# Fitting an antibody to the strands and loops of a bacterial cupin

An arginine sits at the heart of this site, between a short, charged loop and a run of hydrophobic strand residues. It belongs to the target, a bacterial Cupin 2 conserved barrel domain-containing protein.

Target sequence: MNVYQDIPAALADELIQTLAGAGGVRIERIVSRGHSSPPGFWYEQAEHEWVLLLKGEACLRFERGDRMLLLIEGDHVTIPAGERHRVEWTRNDGTDTIWLAVFYAQATADK

The binder was an antibody Fv with heavy and light chains: VH: QVQLVQSGAEVKKPGASVKVSCKAFGYNIRIYDMHWVRQAPGQGLEWVGWIGPVFNKTNYAQKFQGRVTMTRDTSISTAYMELSRLRSDDTAVYYCARAKFLPDTDDIWGQGTMVTVSS VL: DIQMTQSPSSVSASVGDRVTIACRASESIDDGLNWYQQRPGKAPQLLIYAADNLESGVPSRFSGSGSGTDFTLTINSLQPEDFATYYCQQDYKVPWTFGGGTKLEIK

The predicted pose of the binder on its target:
Amino acid sequence: MNVYQDIPAALADELIQTLAGAGGVRIERIVSRGHSSPPGFWYEQAEHEWVLLLKGEACLRFERGDRMLLLIEGDHVTIPAGERHRVEWTRNDGTDTIWLAVFYAQATADK
Amino acid sequence: QVQLVQSGAEVKKPGASVKVSCKAFGYNIRIYDMHWVRQAPGQGLEWVGWIGPVFNKTNYAQKFQGRVTMTRDTSISTAYMELSRLRSDDTAVYYCARAKFLPDTDDIWGQGTMVTVSS
Amino acid sequence: DIQMTQSPSSVSASVGDRVTIACRASESIDDGLNWYQQRPGKAPQLLIYAADNLESGVPSRFSGSGSGTDFTLTINSLQPEDFATYYCQQDYKVPWTFGGGTKLEIK
Repeated sequence: MNVYQDIPAALADELIQTLAGAGGVRIERIVSRGHSSPPGFWYEQAEHEWVLLLKGEACLRFERGDRMLLLIEGDHVTIPAGERHRVEWTRNDGTDTIWLAVFYAQATADK
Repeated sequence: QVQLVQSGAEVKKPGASVKVSCKAFGYNIRIYDMHWVRQAPGQGLEWVGWIGPVFNKTNYAQKFQGRVTMTRDTSISTAYMELSRLRSDDTAVYYCARAKFLPDTDDIWGQGTMVTVSS
Repeated sequence: DIQMTQSPSSVSASVGDRVTIACRASESIDDGLNWYQQRPGKAPQLLIYAADNLESGVPSRFSGSGSGTDFTLTINSLQPEDFATYYCQQDYKVPWTFGGGTKLEIK
């Protein structure tokens, strides 16, 4: 499997694909092509997320403090569980932005 | 070894301007906000503002609006704060800081730059 | 702007004492509160972030608690090197604001 391959020529929305998972860990490839979070939308997850940008460019925005983080190829960050964030923008010049995300539980997330 | 190194002390007359530099070592300043905080002698800490990563987005505390300009030159890893129309009550140590943001980042402050405004 | 009220403004204590410093926000800041230590002539250093998380390299005698509007920094078993001024700071909303500081003097 190659994370740079099998990307459709047309992407209406971000392409999210689970690559692997077991024991409370989930690994996803995410492909953006100028996509961003809808107005008013915030991710708020029960899992920790470690994300690596493999290709392209993106800006994450965090609700707390209205802070931003610019990511380019090779950059990675850990987003703690419950930290509200959104994709402010991704590179919008026809270039794919490819993310590798690892989600892992800090504690049992079930109610 | 991440560090922020600021320009040297400045002595200015009222009405002048000052531009303080903050050079980053060991990380890419394009990624994070850069904050500026000042401390008048014997006083507490006061946030001046920040400059964001893309498009040089800035936010300034209300009392500095119209007198402060924050810029950066990512090609030389340097941030700047310029304060104009200086008054004696602008006498302070000015710090640049990469404030802690996420658990895997560190909180890093420059050594401070003393700006003295005397008539 | 969110006002941060810090108390006491100063405290004098002996080595080994437990010291508690309070910080109150004028509106809810959730857990968006940090604690800084500043030694004379030095830049501030982060102790606690997000109300109760100890920054790497900070001694475990420091702890933070609280959420919403009322927050506490506790120093268990005070040491001579803890002589400093302590500031709370909220990063929940822009503009960021600091408490007025607490000067800790060691007897």

Residues are numbered sequentially along each chain, not by an antibody scheme. However plausible they look, the structures and binding effects here were computed, not measured. Each round altered the running best and was compared with it.

## The loop, the hydrophobic patch and the strand edge

Round 1 changed light Asp91 to Val in CDR-L3, where the aspartate only grazed target Arg64 and Gly65. Predicted affinity fell. Valine made equally faint contact, so the likely cost was losing a negative charge near the target's arginines.

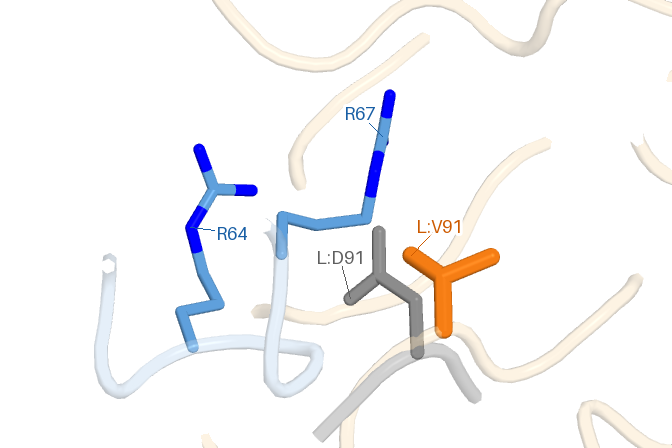
Light Asp91 to Val near target Arg64 and Arg67, with the old side chain gray, the new one orange and target residues blue. Each close-up shows one of several predicted models, with close polar atoms joined by dashes; the text counts only contacts that most of the models share.

In round 2, heavy Leu102 to His altered a CDR-H3 residue that rested against target Phe62 and Val77. Predicted binding was far weaker. The complex could not be modelled reliably, but a polar ring probably suited this greasy patch poorly.

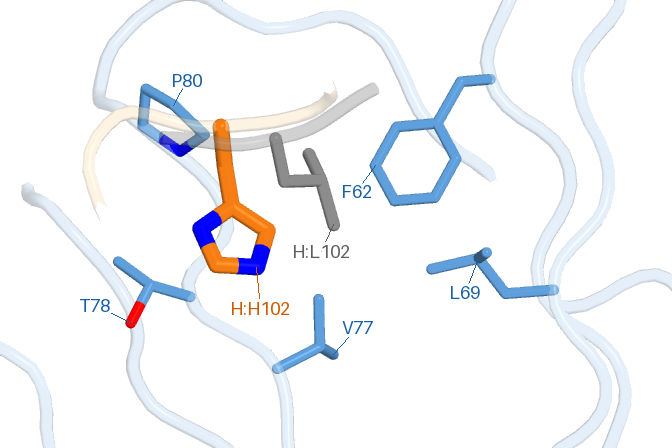
Heavy Leu102 to His, with target Phe62, Leu69 and Val77.

Round 3 tried heavy Arg30 to Val in CDR-H1. The arginine lay against target Leu70 and Ile72 and formed a salt bridge with Asp75. Predicted affinity held about level, and the starting design remained the running best. Valine merely brushed Leu70, suggesting that the arginine's contacts had added little.

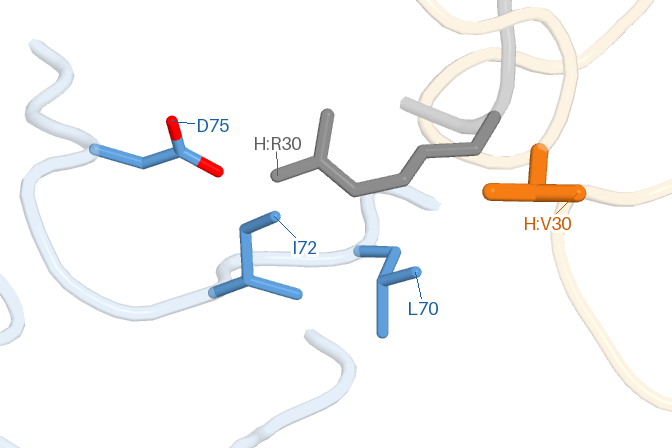
Heavy Arg30 to Val beside target Leu70, Ile72 and Asp75.

Round 4 changed light Trp96 to Phe in CDR-L3, where the tryptophan made only glancing contact with target Arg67. Predicted affinity rose sharply, making this the running best. Phenylalanine settled against target Gly65 and Arg67, while heavy Val54 gained contact with target Cys59. The larger indole may have kept the antibody from seating well.

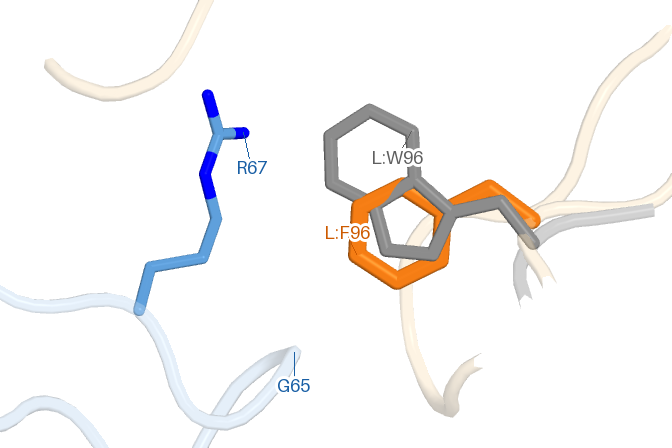
Light Trp96 to Phe, with target Gly65 and Arg67.

## CDR-H1 and the light-chain rim

Round 5 combined heavy Ile31 to Lys, heavy Phe55 to Val and light Gly32 to Ala. The old contacts were all faint: Ile31 with target Met68, Leu69, Leu70 and Asp75, Phe55 with target Trp89, and Gly32 with target Arg64. Predicted binding was stronger, and all three changes were carried forward.

Heavy Lys31 formed a backbone hydrogen bond with target Leu70, leaned on Ile72 and paired with Asp75. Light Ala32 met target Arg64, while heavy Val55 had no lasting contact. Heavy Arg30 also traded target Ile72 for a salt bridge with Glu57. No single change could be given the credit.

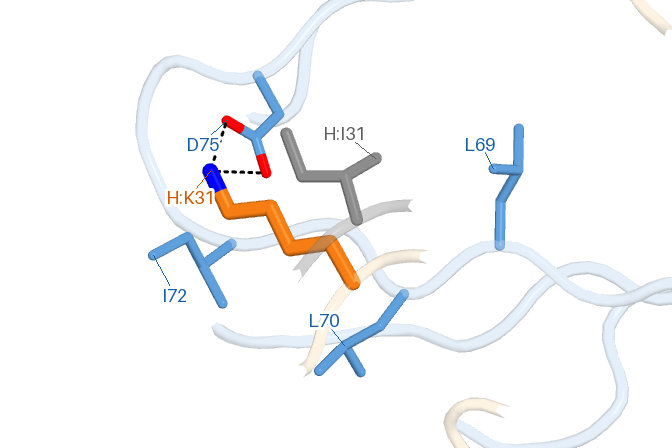
Heavy Ile31 to Lys among target Leu69, Leu70, Ile72 and Asp75.

Round 6 changed light Ala32 to Arg, at the CDR-L1 position touching target Arg64. Predicted binding was much the same, so alanine stayed. The new arginine also touched Arg64, bringing like charges together. A new salt bridge from light Asp30 to Arg64 may have offset the repulsion.

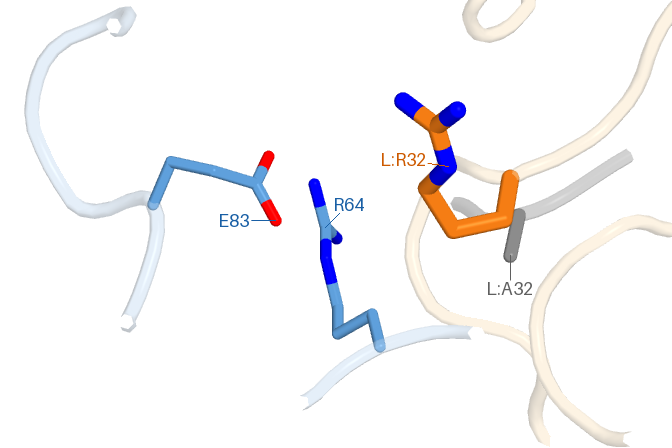
Light Ala32 to Arg near target Arg64 and Glu83.

Light Tyr92 to Asp followed in round 7. The tyrosine's backbone was hydrogen-bonded to that of target Gly65. Predicted affinity hardly moved, and tyrosine was retained. Aspartate made the same bond, which presumably needed no particular side chain.

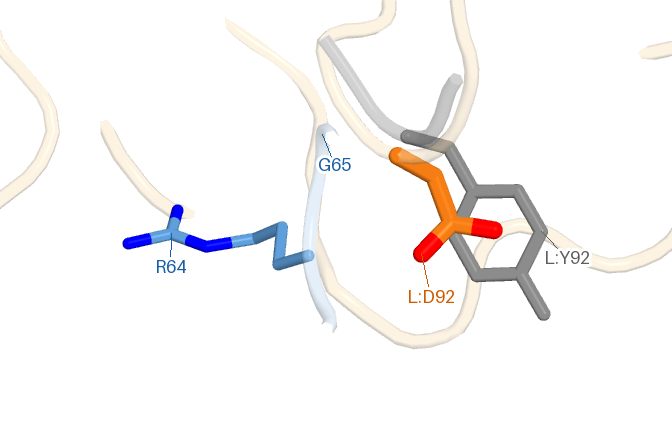
Light Tyr92 to Asp beside target Arg64 and Gly65.

Round 8 changed heavy Lys31 to Phe, replacing the residue that engaged target Leu70, Ile72 and Asp75. The variant was expected to be a weaker binder. Phenylalanine lay against Leu70 and Ile72 but lost both the backbone bond and the salt bridge. Hydrophobic contact apparently could not make up for them.

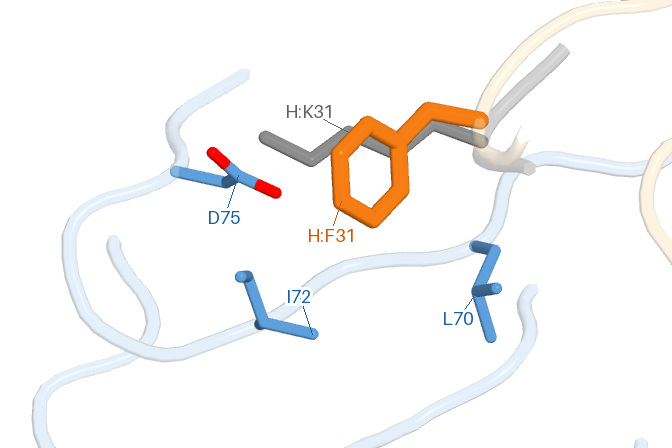
Heavy Lys31 to Phe, with target Leu70, Ile72 and Asp75.

## Around target Arg67 and Met68

Round 9 tried heavy Lys57 to Ile in CDR-H2. The lysine paired with target Asp66 but also sat near the positive Arg61. Predicted affinity was essentially unchanged, and lysine stayed. Isoleucine rested on target Met68, plausibly a fair exchange for a mix of attraction and repulsion.

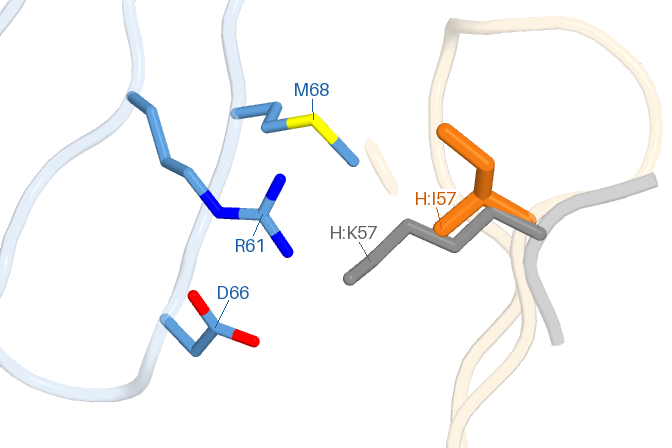
Heavy Lys57 to Ile among target Arg61, Asp66 and Met68.

In round 10, light Phe96 to Leu replaced the ring lying against target Gly65 and Arg67. Predicted binding was comparable, so phenylalanine remained. Leucine had no persistent target contact, though heavy His35, Trp50 and Pro53 gained packing against target Arg67, Asp66 and Leu69, respectively. This suggested that round 4 owed more to shedding tryptophan's bulk than to phenylalanine's own contacts.

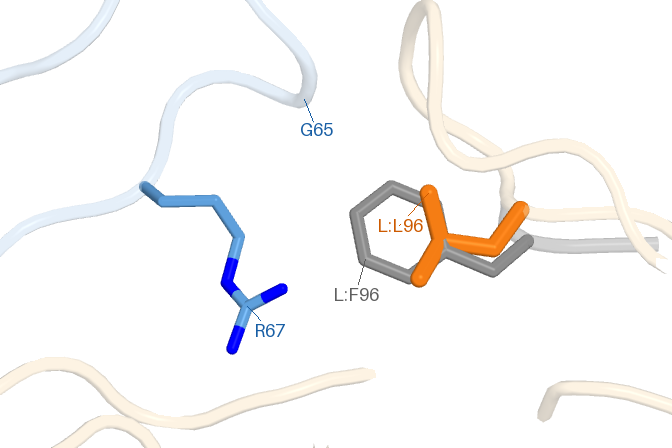
Light Phe96 to Leu near target Gly65 and Arg67.

Round 11 changed heavy Phe101 to Ile in CDR-H3, where the ring contacted target Phe62, Arg67 and Leu69. Predicted affinity rose, and this became the running best. Isoleucine kept those contacts and added a hydrogen bond from its backbone to target Arg64. Heavy Leu102 now reached target Ile79, and light Asp91 pressed against Arg64. The smaller side chain probably let its neighbours settle closer.

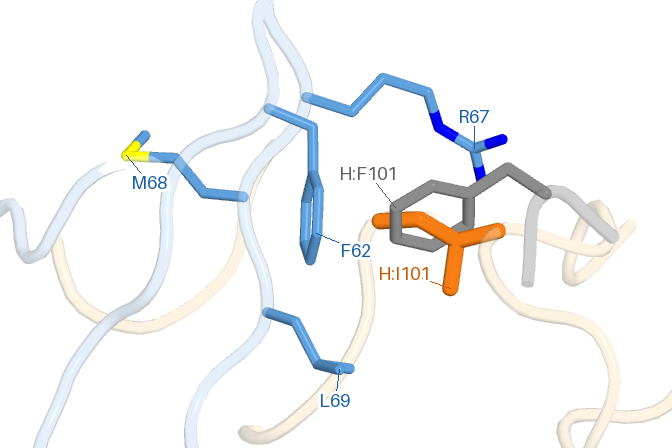
Heavy Phe101 to Ile, with target Phe62, Arg67, Met68 and Leu69.

Round 12 tried light Asp91 to Arg. The aspartate touched target Arg64 and shared a backbone hydrogen bond with Gly65. Predicted affinity fell steeply. The Gly65 bond survived, but target Arg67 lost its salt bridge to heavy Asp33 and its bonds to the backbones of heavy Ala99 and Lys100, despite gaining one to heavy Ile101. Together with round 1, this pointed to a preference for negative charge here, with a bulky positive residue disturbing the nearby network.

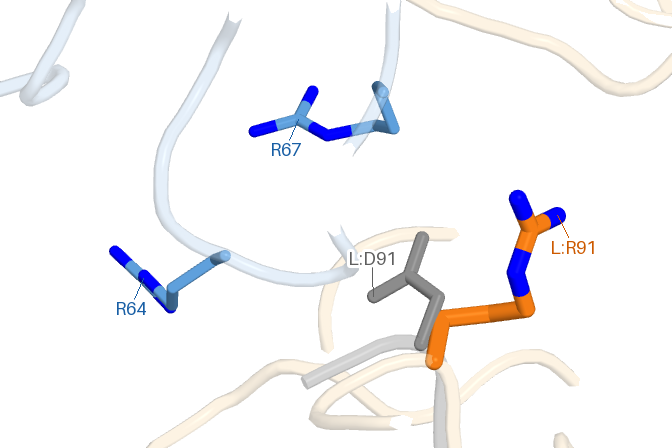
Light Asp91 to Arg beside target Arg64 and Arg67.

Round 13 changed heavy His35 to Trp in CDR-H1, where the histidine was hydrogen-bonded to target Arg67. The result was expected to be a much weaker binder. Tryptophan lay against Arg67 without that bond, so it likely removed a useful polar partner while crowding the arginine.

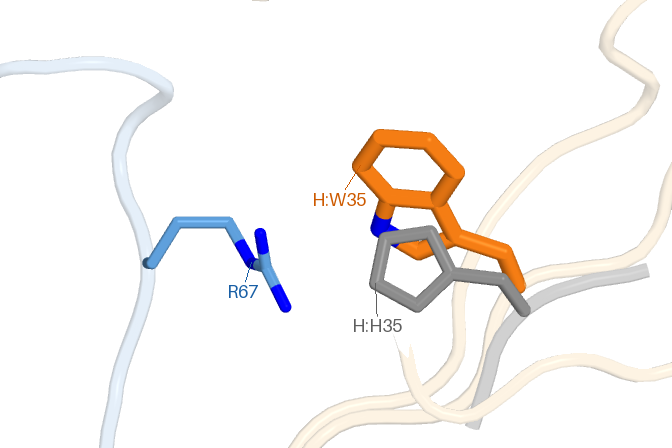
Heavy His35 to Trp next to target Arg67.

## CDR-H3 and the flanking loops

Round 14 tested light Tyr92 to Trp, at the position whose backbone bonded to target Gly65. Predicted binding stayed about the same, and the change was not kept. Tryptophan preserved the bond and added contact with target Glu63 and Arg64, while heavy Lys57 lost touch with target Met68. Covering more of the loop brought no evident benefit.

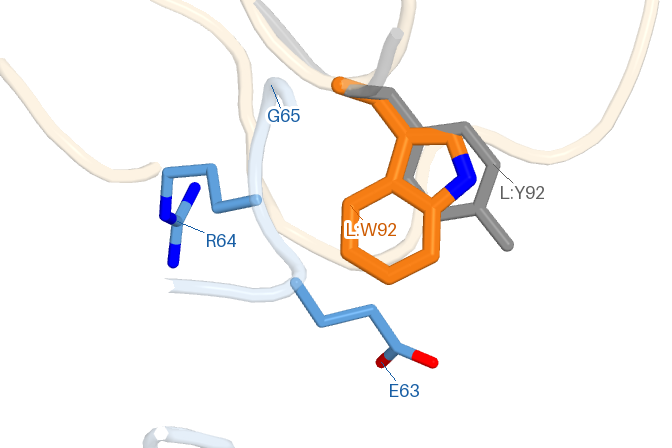
Light Tyr92 to Trp, with target Glu63, Arg64 and Gly65.

Round 15 combined heavy Lys57 to Thr, heavy Ile101 to Phe and light Tyr92 to Glu. Lys57 had sat by target Arg61, Asp66 and Met68, Ile101 had engaged target Phe62, Arg64, Arg67 and Leu69, and Tyr92 had bonded to target Gly65. Predicted binding was weaker.

Threonine kept only the Met68 contact, and glutamate kept the backbone bond. The contacts gained in round 11 all disappeared. That made the return to phenylalanine a plausible cause, although the other changes could have contributed.

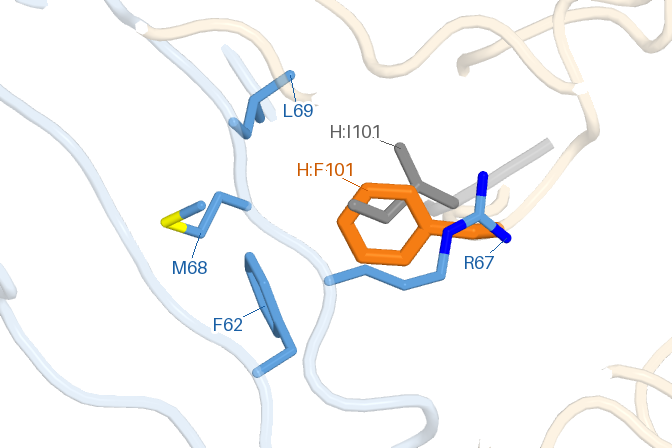
Heavy Ile101 to Phe among target Phe62, Arg67, Met68 and Leu69.

Round 16 changed heavy Ile101 to Tyr, again replacing the side chain nestled among target Phe62, Arg67 and Leu69. Predicted affinity fell. Tyrosine lost the Leu69 contact and the backbone bond to target Arg64. Heavy Leu102 also let go of target Ile79, and light Asp91 of target Arg64 and Gly65. Like phenylalanine, it seemed too bulky for the closer fit.

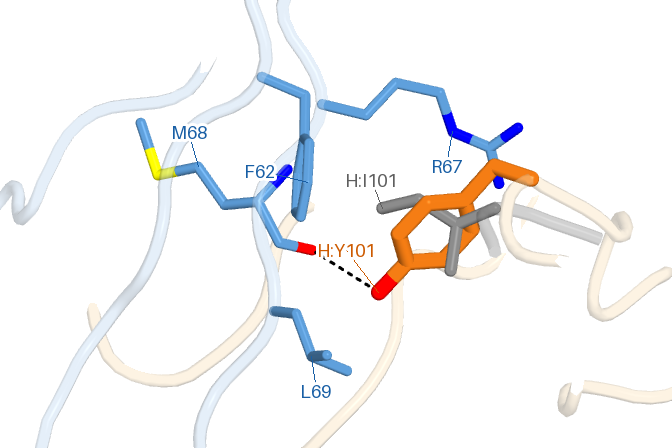
Heavy Ile101 to Tyr near target Phe62, Arg67, Met68 and Leu69.

In round 17, heavy Val55 to Ala trimmed a CDR-H2 residue with no consistent target contact. Predicted affinity was little changed, and valine stayed. Alanine found no partner either, suggesting that this position lay outside the working interface.

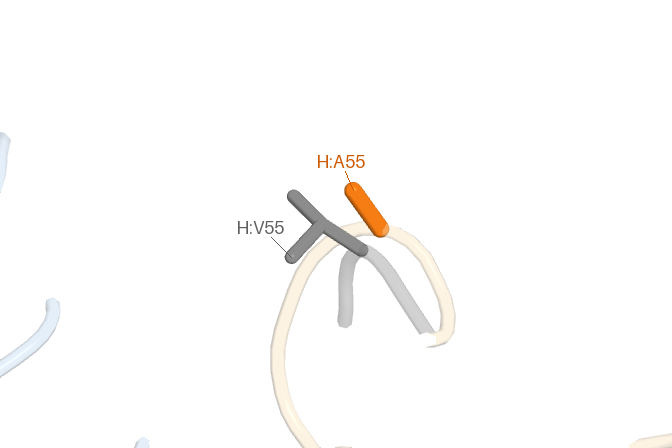
Heavy Val55 to Ala, with no target residue close enough to draw.

Round 18 combined heavy Pro53 to Lys, heavy Lys100 to Glu and heavy Leu102 to Tyr. The proline had rested on target Met68, the lysine's backbone had bonded to Arg67, and the leucine had covered Phe62, Val77 and Ile79. The variant was expected to be a far weaker binder. No trustworthy model of the complex emerged, so contacts could not explain the result. Losing the leucine echoed round 2, but the effects could not be separated.

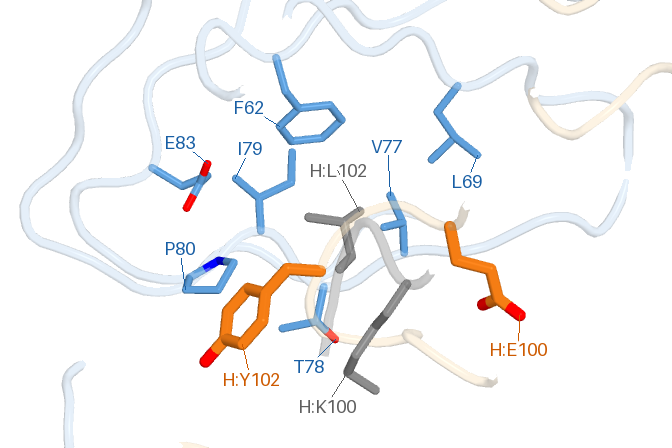
Heavy Leu102 to Tyr and heavy Lys100 to Glu, with target Phe62, Leu69, Val77 and Ile79.

## The whole interface

The overall best was the design from round 11, with far stronger predicted binding than the start and a confidently modelled interface. It carried heavy Ile31 to Lys, Phe55 to Val and Phe101 to Ile, plus light Gly32 to Ala and Trp96 to Phe.

Final sequences: VH: QVQLVQSGAEVKKPGASVKVSCKAFGYNIRKYDMHWVRQAPGQGLEWVGWIGPVVNKTNYAQKFQGRVTMTRDTSISTAYMELSRLRSDDTAVYYCARAKILPDTDDIWGQGTMVTVSS VL: DIQMTQSPSSVSASVGDRVTIACRASESIDDALNWYQQRPGKAPQLLIYAADNLESGVPSRFSGSGSGTDFTLTINSLQPEDFATYYCQQDYKVPFTFGGGTKLEIK

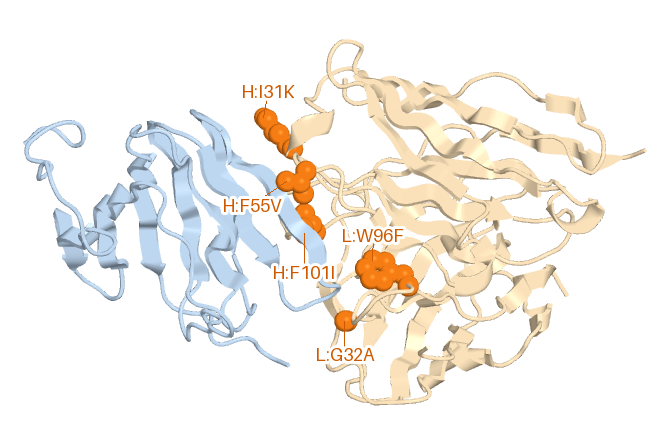
The final complex, with the target pale blue, the binder pale orange and side chains that differ from the start as orange spheres.

The predictions favored surrounding target Arg67 with polar partners: heavy Asp33, heavy His35 and the backbones of heavy Ala99 and Lys100. Nearby, they preferred aspartate at light 91 and a hydrophobic residue smaller than tryptophan at light 96. The patch around target Phe62 was best served by aliphatic side chains, heavy Ile101 and Leu102. At the strand edge, lysine at heavy 31 supplied a backbone bond and a charge partner for target Asp75. Heavy Pro103 and Asp104 contacted target Pro80 and Thr78, respectively, but were never varied.

Heavy 30, 55 and 57 and light 32 and 92 tolerated the single changes tried. The predictions argued against valine and especially arginine at light 91, tryptophan at heavy 35 or light 96, and aromatic rings at heavy 31, 101 or 102. Overall, they favored matched charges and modestly sized side chains at the centre of the site over extra bulk.